# Reshaping an antibody against a bacterial SWIM zinc finger protein

The target is a bacterial SWIM zinc finger family protein, possibly just one domain of it: MDLMTFIGKSSEANIGKAIREFSFRPPRVEIVEERENLVKAYVSTSEGGNFAVMLSEDTASCGCRDNFQKGEICKHILVLVFHLIKERNP

The starting binder is an antibody Fv: VH: DVQLQQSGAELVRPGASVKLSCKASGYTFTNLNVHWVKQTPVHGLEWIGAIALFLNVNAYSQKFKGKATKTADKSSSTAYMELRSLTSEDSAVYYCTIEIHKQNFLLYWGQGTLVTVSS VL: DIVMTQSPKSMSMSVGERVTLSCKASENVGNDLSWYQQKPEQSPKLLIYGASNRHTGVPDRFTGSGSATDFTLTLSSVQAEDLADYYCGQKDPESFTFGAGTKLELK

On the target, the site combines a helical stretch bearing Ile19, Arg20, Phe22, Ser23 and Phe24, another bearing Phe82, Ile85 and Lys86, and the loop residues Arg25, Pro26, Asn89 and Pro90. Binder residues are marked HC (heavy chain) or LC (light chain) and numbered sequentially along each chain; unmarked residues are the target's.

All structures and binding effects here are computed, and none has been tested experimentally. Each round modifies the baseline, the best design so far.

## Round 1: HC Leu55 to Phe, HC Lys102 to Gly

Is this pair worth making? Probably, yes: a gain in binding is predicted. In CDR-H2, HC Leu55 lies against Ile19 and Phe82, and the larger Phe also reaches Phe22, plausibly filling that hydrophobic patch better. In CDR-H3, HC Gly102 nearly loses the lysine's contact with Pro26, but HC His101 picks it up. Both substitutions enter the baseline, their contributions unseparated.

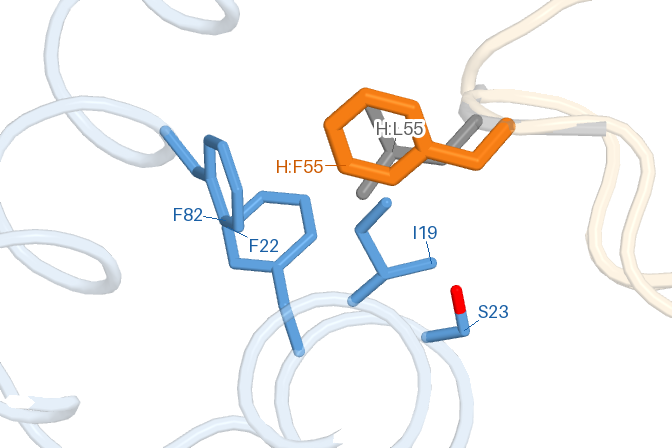
HC Leu55 to Phe beside Ile19, Phe22 and Phe82, with the old side chain gray, the new one orange and the target's residues blue. Dashes in these pictures mark polar contacts in a single prediction; some don't hold up in repeat predictions, and the text doesn't count them.

## Round 2: HC Asn31 to His, LC Pro93 to Arg

What do these do to target engagement? They probably weaken it greatly, and the model finds no reliable placement for the binder. In the baseline, HC Asn31 of CDR-H1 rests on Lys86, and LC Pro93 of CDR-L3 on Arg25. Those contacts do not explain so large a loss.

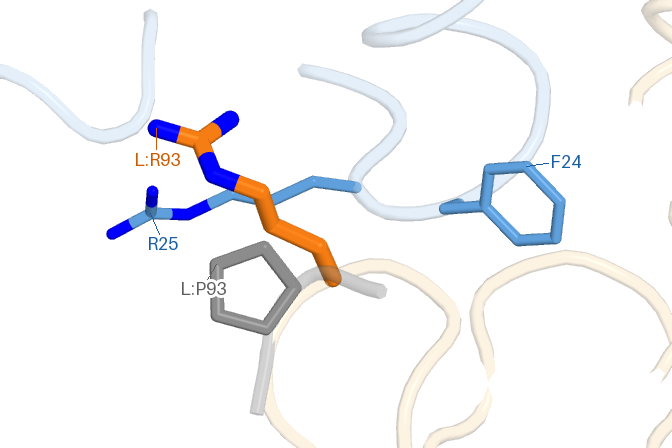
LC Pro93 to Arg near Phe24 and Arg25, overlaid on the baseline pose.

## Round 3: HC Phe55 to Tyr, HC Ala59 to Gln, HC His101 to Arg, LC Glu94 to Leu

Is this variant predicted to improve on the baseline? No, it is a large step backward, with no dependable pose. Much is disturbed at once: HC Phe55's hydrophobic patch, HC Ala59's fit against Phe24, HC His101's hydrogen bonds to Lys86 and the Phe22 backbone, and LC Glu94's salt bridge with Arg20. Any of these could be responsible.

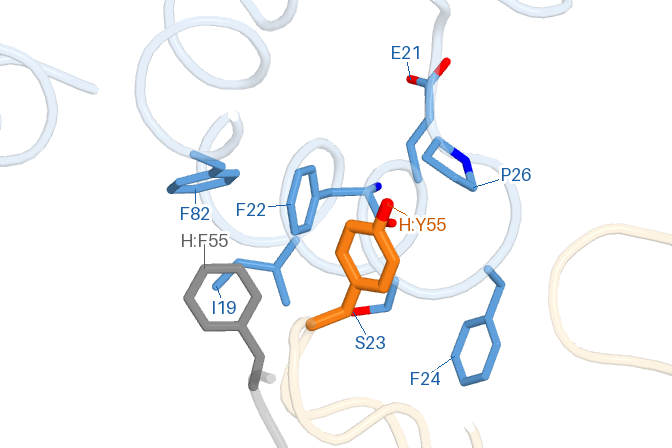
HC Phe55 to Tyr near Ile19, Phe22 and Phe82, overlaid on the baseline pose.

## Round 4: HC Ala52 to Gly, LC Glu94 to Phe

Is predicted binding lower or higher now? Far lower, and the arrangement of the complex becomes uncertain. Glycine removes the methyl group that HC Ala52, in CDR-H2, sets against Ser23 and Phe24. At LC 94, a ring might suit neighboring Phe24, but it cannot replace the negative charge that pairs with Arg20.

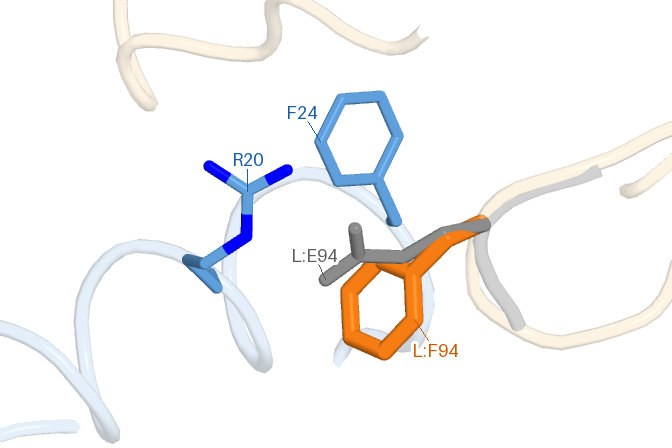
LC Glu94 to Phe near Arg20 and Phe24, overlaid on the baseline pose.

## Round 5: HC Ala52 to Phe, LC Lys91 to Phe

Would we call this a stronger or weaker binder? Much weaker, by prediction, with no trustworthy docking. A ring may be too bulky where HC Ala52 meets Ser23 and Phe24. Meanwhile, a Phe side chain cannot supply the hydrogen bond that LC Lys91, in CDR-L3, gives the Phe24 backbone.

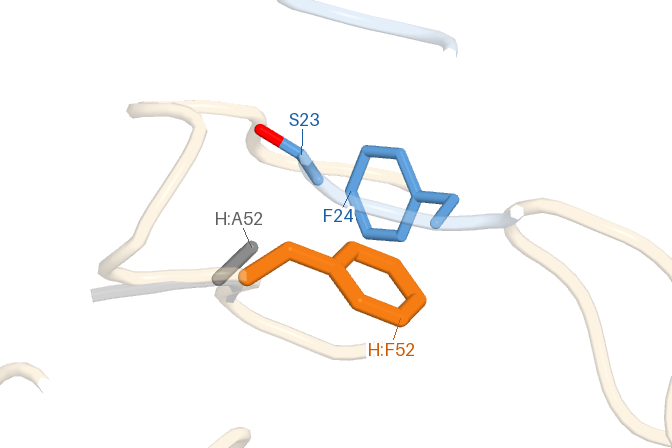
HC Ala52 to Phe near Ser23 and Phe24, overlaid on the baseline pose.

## Round 6: HC Phe54 to Asp, LC Glu94 to Phe

Is modelled binding better, or not? It is far worse, and no convincing complex emerges. HC Phe54, in CDR-H2, lies against Phe22 and Lys86. Aspartate might seem a partner for that lysine, but it sacrifices a broad nonpolar surface, and the Arg20 salt bridge is removed at the same time.

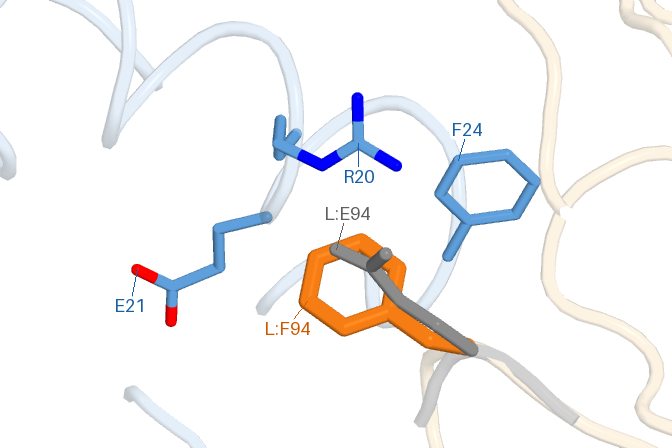
LC Glu94 to Phe near Arg20, Glu21 and Phe24, overlaid on the baseline pose.

## Round 7: HC Asn31 to Lys, LC Glu94 to Tyr

Are these worth adopting? Probably not: binding is predicted to fall steeply, leaving the binder's position unresolved. HC Lys31 brings positive charge near Lys86, and LC Tyr94, despite its hydroxyl, offers Arg20 no countercharge. The missing salt bridge is becoming a recurring suspect, although it has never been removed alone.

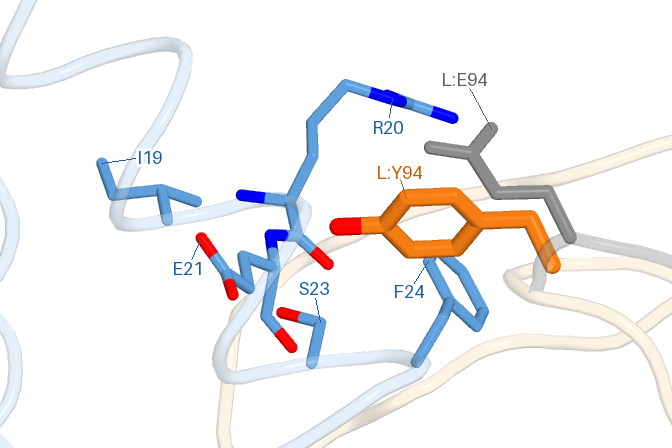
LC Glu94 to Tyr near Arg20 and Phe24, overlaid on the baseline pose.

## Round 8: HC Asn31 to His, HC Asn56 to Ile, HC Phe105 to Tyr, LC Pro93 to Arg

What should we expect for engagement? It is probably stronger. HC His31 keeps the Lys86 contact, reaches Pro90 and hydrogen-bonds to the Asn89 backbone. LC Arg93 only grazes Phe24 and Arg25, but LC Asp32, in CDR-L1, gains a salt bridge with Arg25. HC Val57 now presses against Arg20, while LC Glu94 loses its packing there and keeps its salt bridge.

Notice that two of these substitutions fared badly in round 2. The difference lies in HC Ile56 and HC Tyr105, yet neither consistently touches the target. They may act through loop shape; the contacts cannot tell us. All four join the baseline.

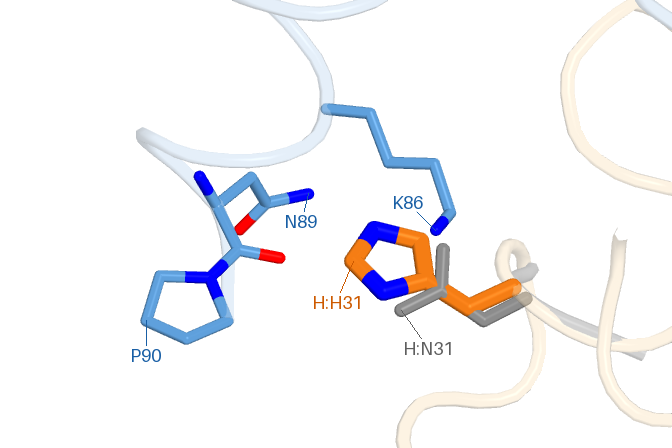
HC Asn31 to His beside Lys86, Asn89 and Pro90.

## Round 9: HC Asn104 to Met, LC Arg93 to Lys

Does the prediction put this pair ahead of the baseline? Yes, it is an improvement. HC Asn104, in CDR-H3, only brushes Phe24 and Arg25, whereas methionine settles against Arg25. A flexible nonpolar side chain can suit the hydrocarbon part of an arginine. LC Lys93 stays as peripheral as its predecessor, so methionine is the likelier contributor, though untested alone. Both are carried forward.

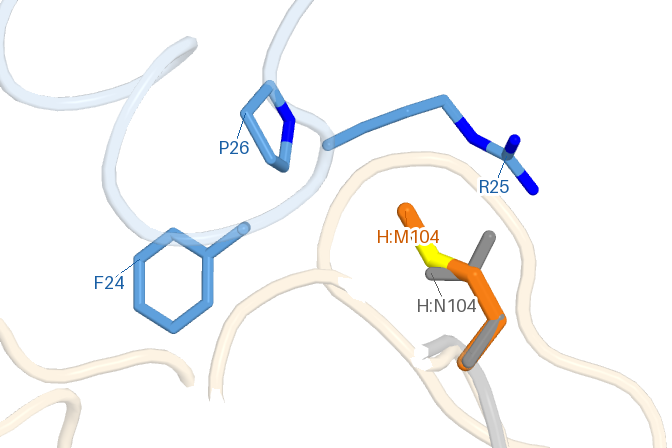
HC Asn104 to Met beside Phe24, Arg25 and Pro26.

## Round 10: HC Thr28 to Ser, HC Phe54 to Ile, HC Val57 to Ile, LC Asp92 to Asn

Does computed binding go down or up? Far down, and the binder adopts a different pose. HC 54 leaves Phe22, Ile85 and Lys86 for Phe68, while HC 57 leaves Arg20 and Phe24 for Val32 and Tyr42. The faint contacts of HC Thr28 and LC Asp92 disappear. Staying hydrophobic seems insufficient in CDR-H2; shape probably matters too.

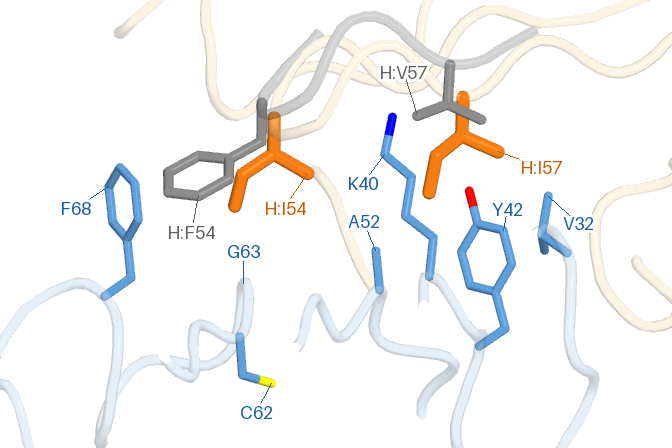
HC Val57 to Ile and HC Phe54 to Ile near Val32, Tyr42 and Phe68, with the baseline binder overlaid on the variant's pose.

## Round 11: LC Asp32 to Ser, LC Glu94 to Leu

Is the result stronger or weaker? Much weaker in the model, which cannot place it with confidence. These substitutions remove the acidic partners of Arg25 and Arg20, respectively. Leucine might still lean on Phe24, but neither replacement can balance an arginine's charge.

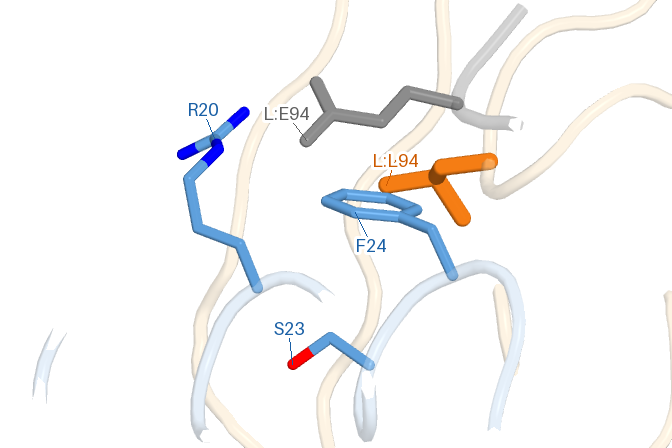
LC Glu94 to Leu near Arg20, Ser23 and Phe24, overlaid on the baseline pose.

## Round 12: HC His31 to Gln, HC Asn58 to His

Is predicted binding any better? No, it is much worse. HC Gln31 loses the hydrogen bond to Asn89 and only skims Lys86 and Pro90. HC His58, in CDR-H2, preserves the bond to Arg20, which uses the binder's backbone. The visible damage is therefore at HC 31, and new contacts from HC Val57 to Ser23 and LC Lys91 to Phe24 do not compensate.

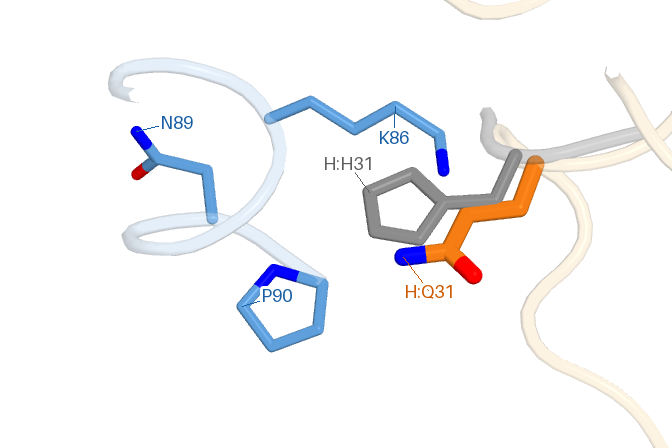
HC His31 to Gln beside Lys86, Asn89 and Pro90.

## Round 13: HC Phe55 to Tyr, HC Asn58 to Gln

Are these modest changes worthwhile? Probably not: a large drop is predicted, with no reliable pose. Tyrosine adds a hydroxyl among Ile19, Phe22 and Phe82, where burying a polar group could be costly. That fits round 3, but HC Gln58 may contribute, even though this position bonds to Arg20 through its backbone.

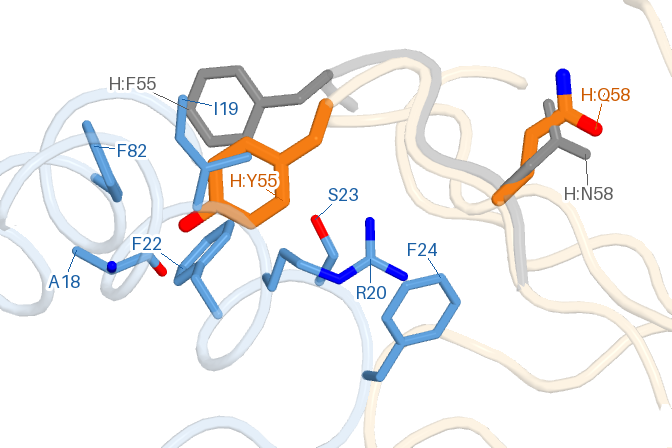
HC Phe55 to Tyr and HC Asn58 to Gln near Ile19, Arg20, Phe22 and Phe82, overlaid on the baseline pose.

## Round 14: HC Thr28 to Ser, HC Phe54 to Tyr

How is engagement expected to respond? It probably weakens sharply. HC Tyr54 retains Phe22 and Lys86 but loses Ile85, suggesting a poor fit for the hydroxyl. HC Ser28, in CDR-H1, gives up threonine's light touch on Asn89 and Pro90, and nearby HC His31 loses its hydrogen bond to Asn89.

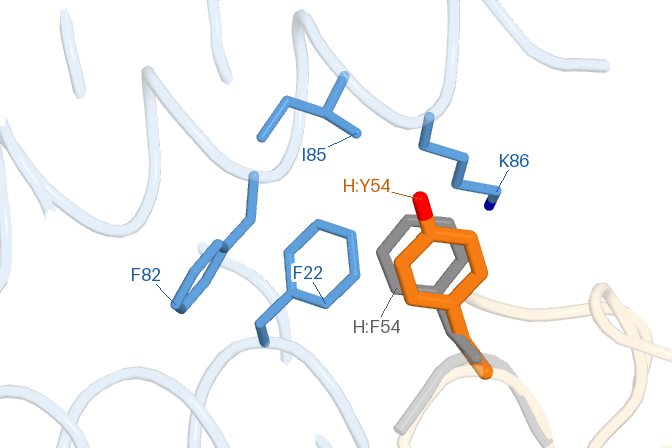
HC Phe54 to Tyr beside Phe22, Phe82, Ile85 and Lys86.

## Round 15: HC Ala59 to Ile, LC Lys93 to Glu

Is this pair predicted to beat the baseline? No, it falls far behind. Locally it looks reasonable: HC Ile59 still meets Phe24, and LC Glu93 rests against Arg25, though without a salt bridge. Elsewhere, HC Val57 and HC Asn58 lose Arg20, and LC Glu94 loses Phe24. Perhaps the bulkier isoleucine pushes its CDR-H2 neighbors away.

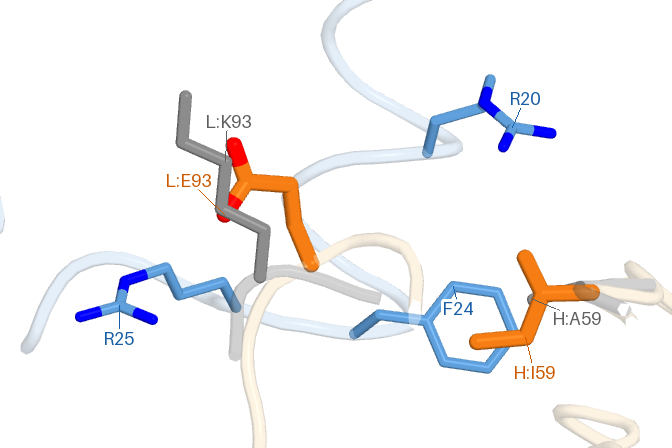
HC Ala59 to Ile and LC Lys93 to Glu beside Arg20, Phe24 and Arg25.

## Round 16: HC His31 to Lys, HC Asn58 to Thr, HC Met104 to Asn, LC Lys91 to Arg

Is modelled binding lower or higher? Lower. HC Lys31 keeps Asn89 and Pro90 but loses Lys86, and HC Asn104 gives up methionine's packing on Arg25. LC Arg91 trades a backbone hydrogen bond to Arg25 for packing. The bonds from HC 58 to Arg20 and LC 91 to Phe24 survive, which may help limit the loss.

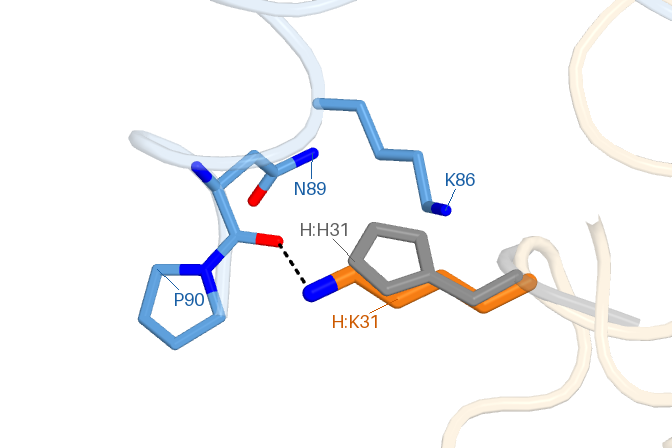
HC His31 to Lys beside Lys86, Asn89 and Pro90.

## Round 17: HC Phe55 to Leu, HC Val57 to Leu

Do these leucines make a stronger or weaker binder? A much weaker one is predicted. HC Leu55 holds only Ile19, losing Phe22 and Phe82. HC Leu57 adds Ile19 to its contacts with Arg20 and Phe24, without making up the difference. As in round 1, the ring appears to span this patch better.

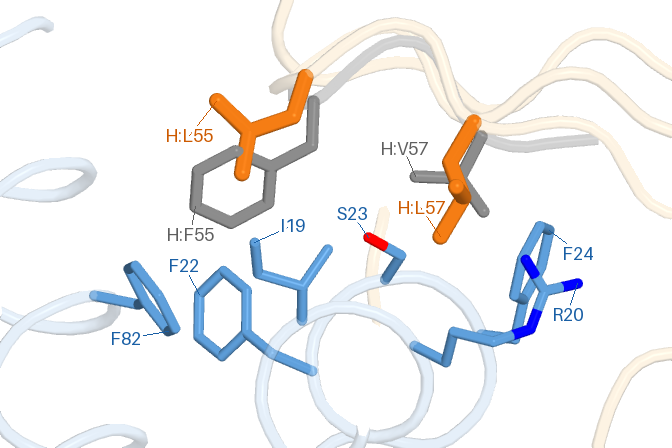
HC Val57 to Leu and HC Phe55 to Leu beside Ile19, Arg20, Phe22, Phe24 and Phe82.

## Round 18: HC Thr28 to Ser, HC Val57 to Ala

Is computed binding better with these smaller side chains? No, it is far worse, and the pose is uncertain. Alanine trims the surface that HC Val57 presents to Arg20 and Phe24. Since Ile and Leu also accompany losses, valine may be the best-fitting size. However, HC Ser28 appears in three poor variants and could share the blame.

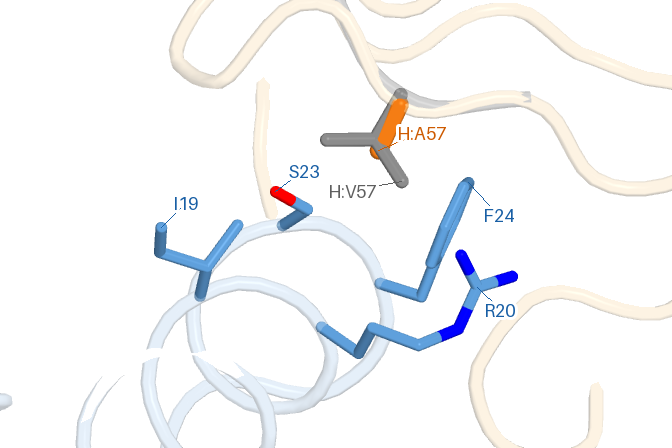
HC Val57 to Ala near Ile19, Arg20, Ser23 and Phe24, overlaid on the baseline pose.

## What the target asks of a binder

The best design is the round 9 baseline: VH: DVQLQQSGAELVRPGASVKLSCKASGYTFTHLNVHWVKQTPVHGLEWIGAIALFFIVNAYSQKFKGKATKTADKSSSTAYMELRSLTSEDSAVYYCTIEIHGQMYLLYWGQGTLVTVSS VL: DIVMTQSPKSMSMSVGERVTLSCKASENVGNDLSWYQQKPEQSPKLLIYGASNRHTGVPDRFTGSGSATDFTLTLSSVQAEDLADYYCGQKDKESFTFGAGTKLELK

Relative to the start, it carries HC His31, Phe55, Ile56, Gly102, Met104 and Tyr105, plus LC Lys93. It is predicted to bind far better, with moderate confidence in the modelled interface.

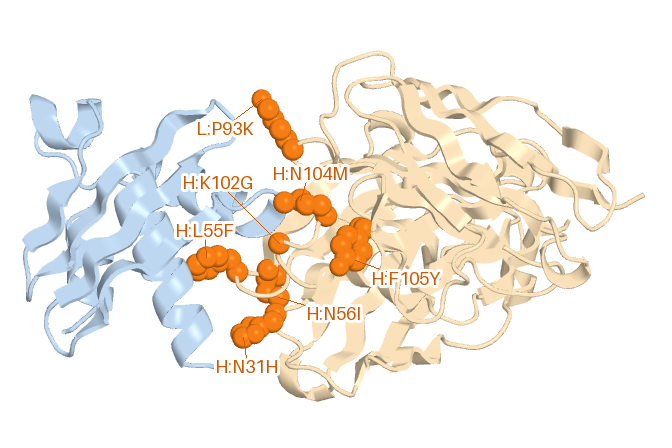
The final complex, with the target pale blue, the binder pale orange and side chains that differ from the start as orange spheres.

Every round combines substitutions, so preferences at individual positions are inferences. The predictions favor a closely fitted, nonpolar CDR-H2: Phe at HC 54 and 55 for the patch formed by Ile19, Phe22, Phe82, Ile85 and Lys86, with compact HC Ala52, Val57 and Ala59 around Phe24.

Around that core, they favor acidic LC Glu94 and LC Asp32 opposite Arg20 and Arg25, with HC Met104 packed against the latter. Hydrogen bonds to the target's backbone come from HC His31 to Asn89, HC Asn33 to Ser23, HC His101 to Phe22 and LC Lys91 to Phe24, while the backbone of HC Asn58 holds Arg20.

The predictions disfavor removing those acids, adding hydroxyls to the two CDR-H2 rings or replacing them, and resizing the small residues around Phe24. They also favor retaining HC Ile56 and HC Tyr105 together, since that pair matters without any consistent contact with the target.